The target is a DUF4279 domain-containing protein from Bacteroidota.

Target sequence: MVETRGYTYFAIATDNAELELSEFKKYLTIAPTKFEKMFERGTVPKFTKWKYASGELKNPHFFEEVEKLITALHPYKEEFKKLKVAYPDLNFFLEVVIYLGDESPGLHFSNTTIEFLNYLGAEIDCDIYNDK

Starting minibinder: MTLLEYLRRLRDIVLASGNYDPDDADNSIVDALQGVDPDEMLAYAKENGLNMRQFFRALRREIAAQ

The predicted pose of the binder on its target:
């Protein structure tokens, strides 16, 4: 049996290559787990990304990991909102990545998660890969 | 060439590289596409109303469909 697995993170993306981590720090007292700049790997354009992940997890219960992540971020909700107001073009999103094995993972987003994301104008991205 | 046709061309380049890592998908894509014209890529995104996050998401979708 191939185990279904995946991971999740919350992120803020921008095509503004001039926006530095120091500017995010003016608004956010929580540190990112990773900060990536649009051109840090050469001339191919990517995007700048402020990322917060709970770690690399091999877990079939993605709802629980999403809830843990959102719970950890919730105390900073107003800081994120002030940042969004200052930079309306920032793209806030929740990423859910699934490596689909033999079992369906089920997806569930609680009202708490939906309210948090909606308050920030955030989207959900879900990437599903067939691991078989 | 349409956006979809362009994305599928990029997908084929990424898959041919043999180095696509879904755990680090966007960086894998960047590394595989170093020979591609960056201004052309930006123009395809802009002309189709996409920011680069959306462009990369669309490309990841084409890769995952394989």
């Amino acid at each position: 049996m191939v185990e279904t697995r995946g991971y999740t993170y919350f992120a803020i993306a921008t095509d503004n290559a001039e926006l530095e981590l120091s500017e995010f720090k003016k608004y956010l007292t929580i540190a990112p787990t990773k900060f990536e700049k649009m051109f840090e790997r050469g001339t191919v354009p990517k995007f700048t990304k402020w990322k917060y992940a709970s770690g690399e997890l091999k877990n079939p219960h993605f709802f629980e990991e999403v809830e843990k992540l959102i719970t950890a971020l919730h105390p900073y909700k107003e800081e994120f909102k002030k940042l969004k107001v200052a930079y309306p073009d920032l793209n806030f999103f929740l990423e859910v990545v699934i490596y689909l094995g033999d079992e369906s993972p089920g997806l569930h987003f609680s009202n708490t998660t939906i309210e948090f994301l909606n308050y920030l104008g955030a989207e959900i991205d879900c990437d599903i890969y067939n691991d078989k | 060439m349409t956006l979809l046709e362009y994305l599928r061309r990029l997908r084929d380049i990424v898959l041919a590289s043999g180095n696509y890592d879904p755990d680090d998908a966007d960086n894998s894509i960047v590394d595989a596409l170093q020979g591609v014209d960056p201004d052309e890529m930006l123009a395809y995104a802009k002309e189709n109303g996409l920011n680069m996050r959306q462009f990369f998401r669309a490309l990841r979708r084409e890769i995952a469909a394989q």

All structures and outcomes described here were computed with a structural model, and none has been verified by measurement.

The first variant, D26S/V30I, produced weaker predicted binding than the starting design. In the binder's second helix, Asp26 had rested against target Lys46 and Phe47, whereas serine kept only a hydrogen bond to Lys46. Ile30 added target Arg41 to valine's contacts with Val44 and Lys46, but binder Tyr20 lost its hydrogen bond to target Tyr129.

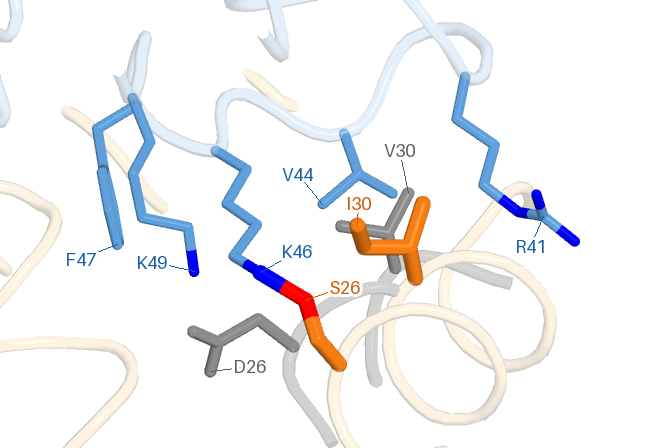
V30I and D26S near target Arg41, Val44, Lys46 and Phe47, with old side chains gray, new ones orange and target residues blue. Only one of the repeated predictions is pictured each time, with dashes for its possible hydrogen bonds; the text goes by what most predictions agree on, which may be fewer bonds.

N27D/R53G/R57H was expected to weaken the complex greatly, and the model could not place it reliably. Binder Asn27 had hydrogen-bonded to target Lys46. In the fourth helix, Arg53 and Arg57 had both paired with target Asp125, and Arg53 had also covered Ala13, Phe47 and Phe93. Glycine could replace none of that packing, and histidine is usually uncharged.

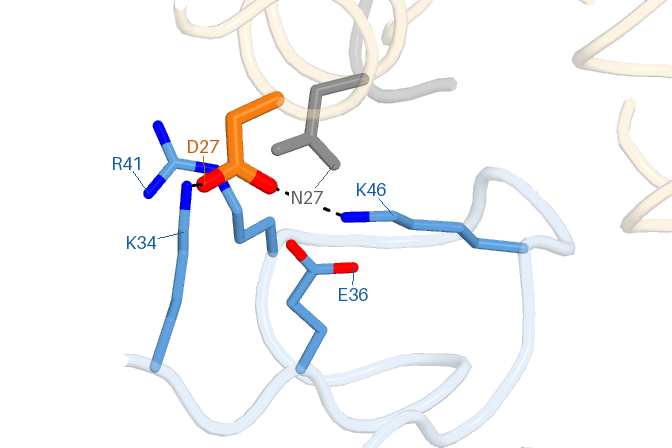
N27D near target Glu36, Arg41 and Lys46.

For P38W/N51Y, the model expected binding to fall. Trp38, in the third helix, extended proline's contact with target Thr43 to Pro45, and the loop residue Tyr51 lay against target Asn91, which asparagine had only grazed. Binder Tyr20 and Pro22 lost contacts, however, perhaps because the bulky rings shifted the pose.

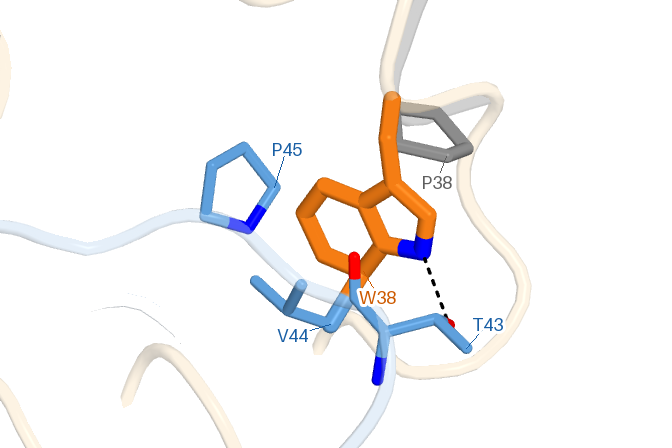
P38W beside target Thr43, Val44 and Pro45.

The P38N/L42R/F56L variant was predicted to bind far less tightly than the starting design. Asn38 and Arg42 formed hydrogen bonds to target Lys46 and the Asp15 backbone, respectively. Target Pro45, though, lost both binder Leu42 and Phe56 as partners, suggesting that polar contacts were a poor trade for nonpolar cover of its ring.

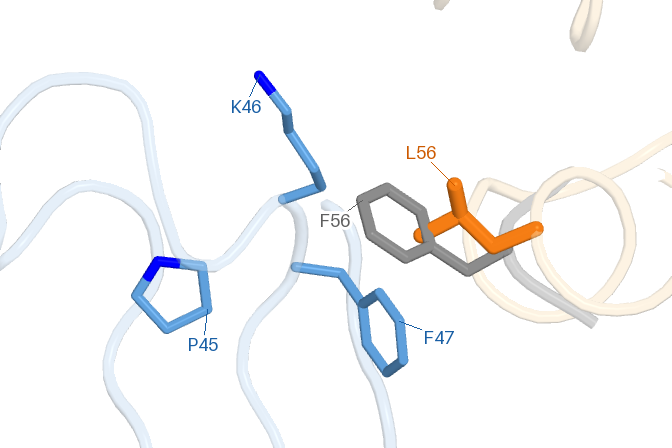
F56L beside target Pro45, Lys46 and Phe47.

What M41I/N51I produced was tighter predicted binding, and it became the best design so far. In the third helix, Ile41 kept methionine's contact with target Pro45 but gave up Val44. Ile51 settled against target Asn91. Tyr51 had also reached that residue, so the contact alone did not explain the gain; a compact nonpolar side chain may have fitted better, though neither mutation was tried alone.

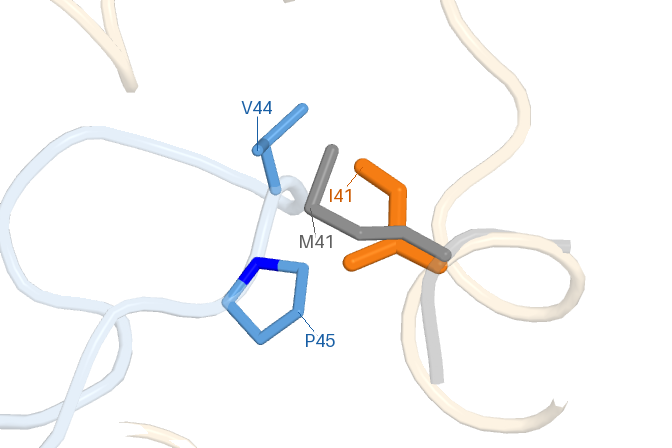
M41I beside target Val44 and Pro45.

A25G/L33F/L42F was expected to weaken the complex sharply relative to that new design. Phe33 pressed on target Val44, which leucine had only brushed, and Phe42 reached beyond target Pro45 to Met38 and Phe39. Gly25 lost alanine's marginal contact with target Tyr129, and binder Asp26 left target Lys46. The added packing did not account for the result, but glycine may have destabilized the second helix.

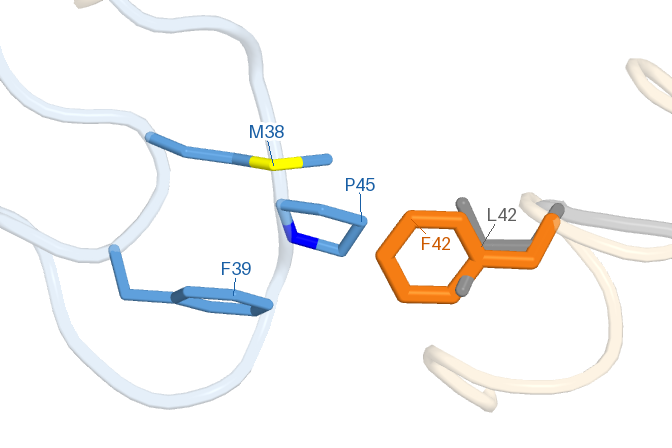
L42F near target Met38, Phe39 and Pro45.

For D26H/R60Q, the model expected binding to drop below the best design so far. His26 kept target Phe47 but lost Lys46. In the fourth helix, Gln60 replaced arginine's salt bridge to target Asp127 with a hydrogen bond to Tyr129, while binder Arg57 picked up Asp127. Removing a negative charge near target Lys46 may have contributed, as with D26S.

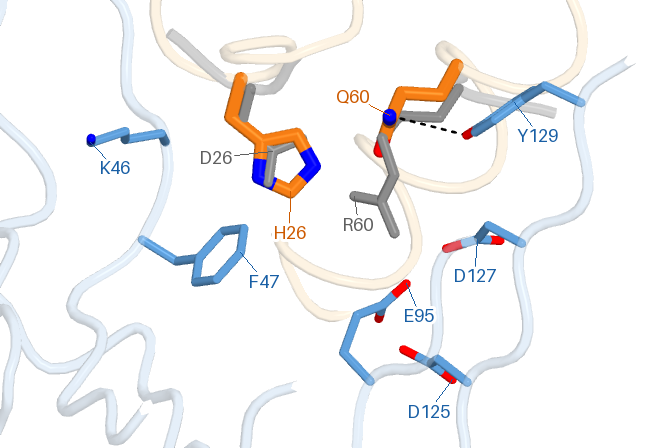
R60Q and D26H with target Lys46, Phe47, Asp127 and Tyr129.

The D31Q/L42F/F56L variant was predicted to bind less tightly than the best design so far. Neutral Gln31 could not maintain aspartate's salt bridge from the second helix to target Arg41. Phe42 again reached target Met38 and Phe39, but the smaller Leu56 fell short of Pro45, as did binder Met52. Both the lost charge pair and the thinner packing were plausible costs.

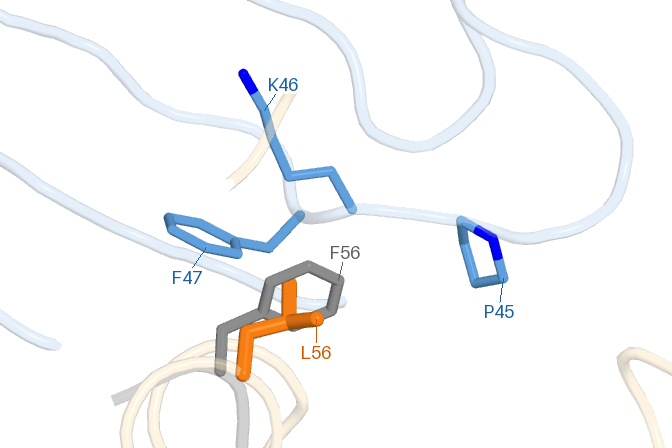
F56L with target Pro45, Lys46 and Phe47.

D23M/L42F/M52Y produced weaker predicted binding. The loop residue Met23 traded aspartate's hydrogen bonds to target Tyr99 for contact with Tyr7, and Phe42 touched only target Pro45, as leucine had. Tyr52, in the fourth helix, kept methionine's contacts and added target Met38 and Lys46. Its neighbour Arg53 lost target Ala13, possibly through crowding.

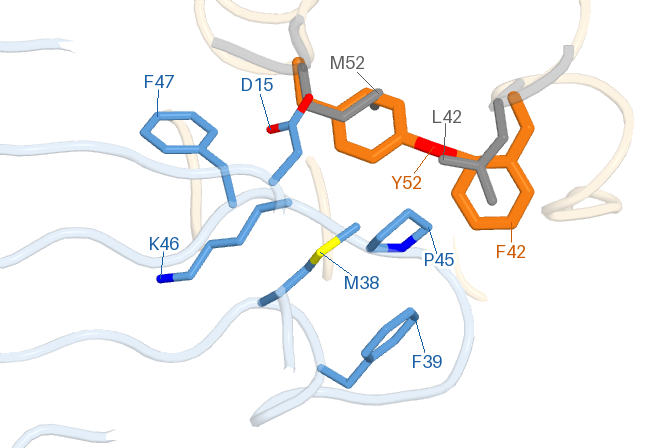
M52Y and L42F near target Asp15, Met38, Pro45 and Phe47.

D31E/R53N/R60N was expected to strengthen the complex, and it was carried forward on top of M41I/N51I. Glu31 preserved the salt bridge to target Arg41. Asn53 gave up arginine's bridges to target Glu123 and Asp125, but stayed against Ala13 and Phe47 and hydrogen-bonded to Lys49. Asn60 lost the bridge to target Asp127, while binder Ile51 gained target Ala13. A short, neutral residue at 53 may have suited a site that combined nonpolar surface with a lysine, although the three effects could not be separated.

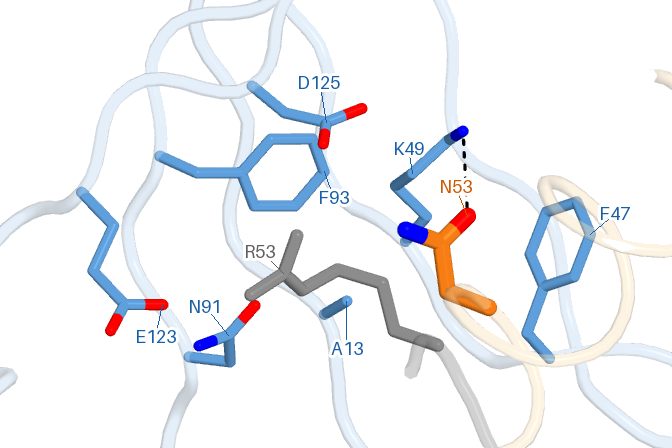
R53N among target Ala13, Phe47, Lys49, Glu123 and Asp125.

For M52Q/N53Y, the model expected binding to fall steeply from this new level and found no dependable pose. Binder Met52 had lain against target Asp15, Met38 and Pro45, a largely nonpolar spot probably less suited to glutamine. Tyrosine may also have been too bulky for the place Asn53 occupied.

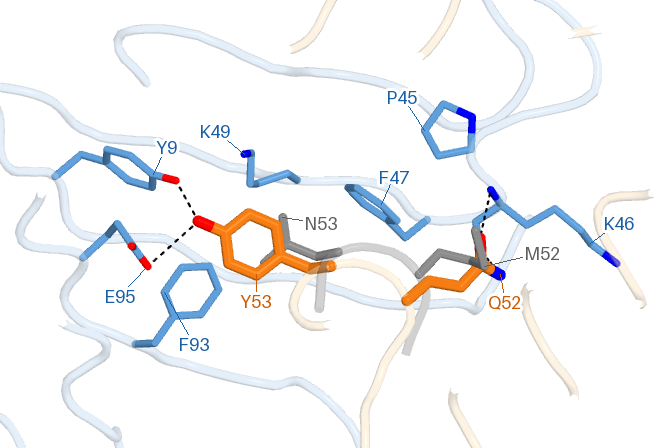
N53Y and M52Q near target Pro45, Phe47, Lys49 and Phe93.

The L33F/N53D/F56L variant was predicted to bind far less tightly than the best design so far, with its placement left uncertain. It enlarged a residue at the edge of target Val44 and removed the binder's ring from Pro45, Lys46 and Phe47. Asp53 might have paired with target Lys49, but would also have put a negative charge against Phe47 and near Glu123 and Asp125.

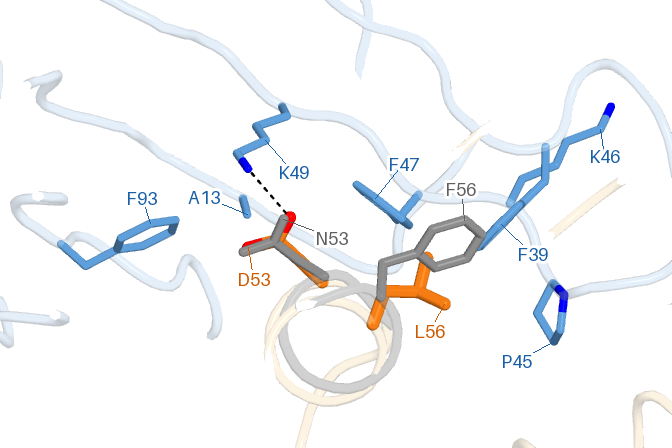
N53D and F56L near target Ala13, Pro45, Phe47 and Lys49.

What V14I/N27D/M52Q produced was much weaker predicted binding, again without a trustworthy pose. Val14, in the first helix, had made no lasting target contact. Asn27 had engaged target Arg41 and Lys46, which an aspartate might seem to suit, yet both variants containing N27D lost their pose. Glutamine in place of nonpolar Met52 was an equally plausible cause.

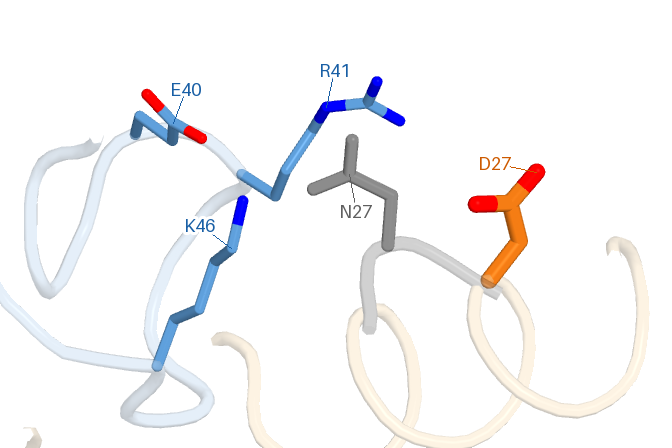
N27D laid onto the earlier design's pose, near target Glu40, Arg41 and Lys46.

Q34E/I41F was expected to weaken the complex considerably. The loop residue Gln34 had hydrogen-bonded to the backbone of target Arg41; glutamate, lacking the amide donor, merely skimmed Val44. Phe41 added target Val44 to Pro45, but binder Met52 lost Pro45, suggesting that the ring disturbed nearby packing.

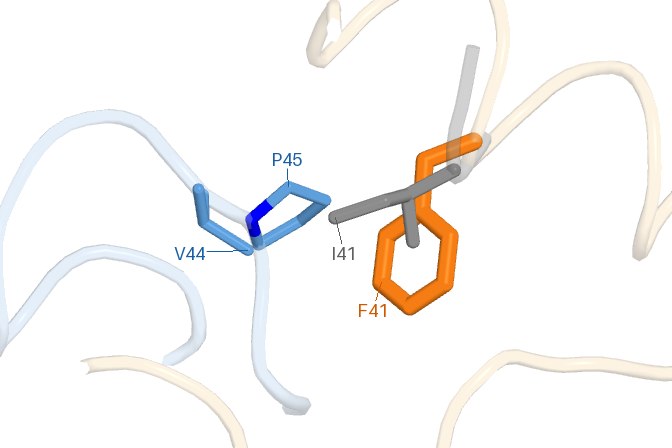
I41F beside target Val44 and Pro45.

For A25P/E31D, the model expected binding to rise, and this became the best design so far. Asp31 restored the starting residue and kept the salt bridge to target Arg41, while binder Gln34 came to rest on target Val44. Like alanine, Pro25 made no stable target contact. The contacts explained little, though proline may have stiffened the beginning of the second helix.

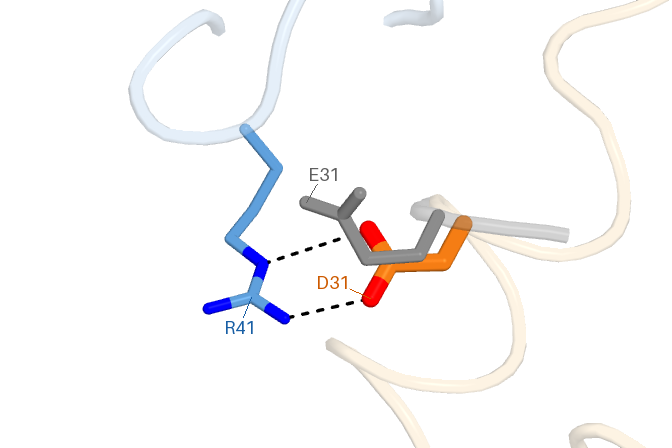
E31D facing target Arg41.

The M52I/N53Q variant was predicted to bind far less tightly than that design. Ile52 kept target Asp15 and touched Phe47, but lost methionine's reach to Met38 and Pro45. Gln53 retained the packing on target Ala13, Phe47 and Phe93 without the hydrogen bond to Lys49. Binder Phe56 also left target Pro45 and Lys46, so side-chain shape and length appeared to matter here.

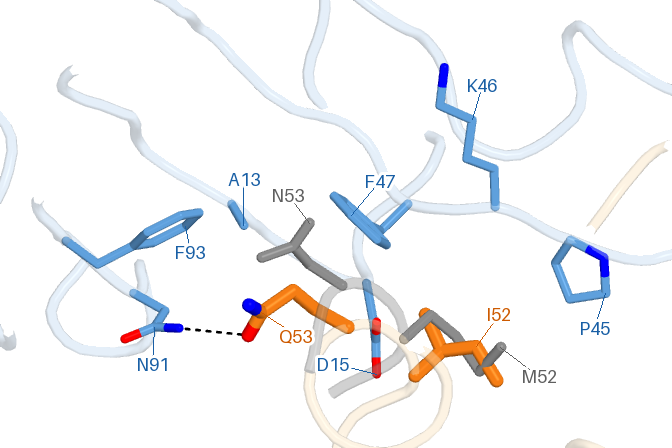
M52I and N53Q near target Ala13, Asp15, Pro45, Phe47 and Phe93.

V30G/N53R produced much weaker predicted binding. Valine had packed against target Arg41, Val44 and Lys46, whereas Gly30 scarcely reached Val44 and probably loosened its helix. Arg53 recovered the bridges to target Glu123 and Asp125 but lost Ala13 and Lys49. Since earlier designs had tolerated Arg53, the glycine may have accounted for much of the loss.

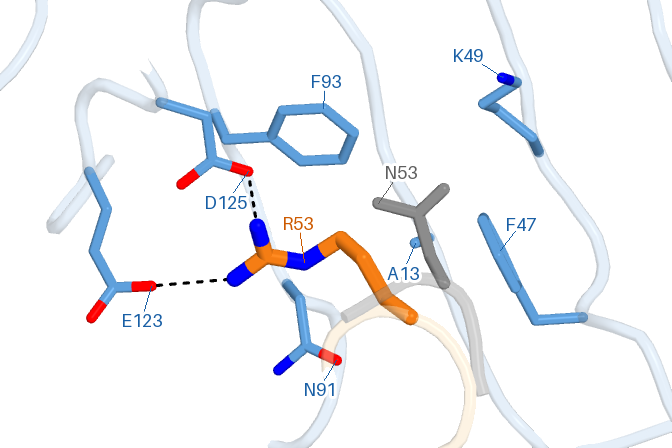
N53R among target Ala13, Phe47, Lys49, Glu123 and Asp125.

The best design overall carried A25P/M41I/N51I/R53N/R60N. It was predicted to bind far better than the starting design, with a confidently modelled interface.

Final sequence: MTLLEYLRRLRDIVLASGNYDPDDPDNSIVDALQGVDPDEILAYAKENGLIMNQFFRALNREIAAQ

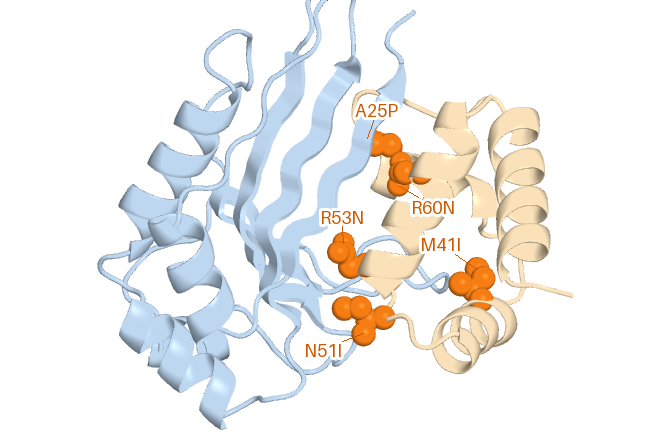
The final complex, with the target pale blue, the binder pale orange and side chains that differ from the start shown as orange spheres.

The predictions favored a binder that closely covered the target loop from Arg41 to Phe47, with the caveat that mutations were always tried in groups. On the binder, that meant valine at 30 against target Val44, and leucine at 42, methionine at 52 and phenylalanine at 56 around target Pro45. Compact isoleucines were preferred at 41 and 51. Among polar positions, the model favored Asp26 by target Phe47, Asn27 at Lys46, an acid at 31 for Arg41, Gln34 near Val44, Asn53 between Phe47 and Lys49, and Arg61 for Asp127. Proline at 25 suited the design without steadily touching the target.

The predictions argued against glycine in the binding helices, additional aromatic rings at 33, 38, 41, 42 and 51 to 53, aspartate at 27 or 53, and any of the tested replacements for Met52 or Phe56. They favored a close fit over extra bulk, and did not require the salt bridges from binder positions 53 and 60.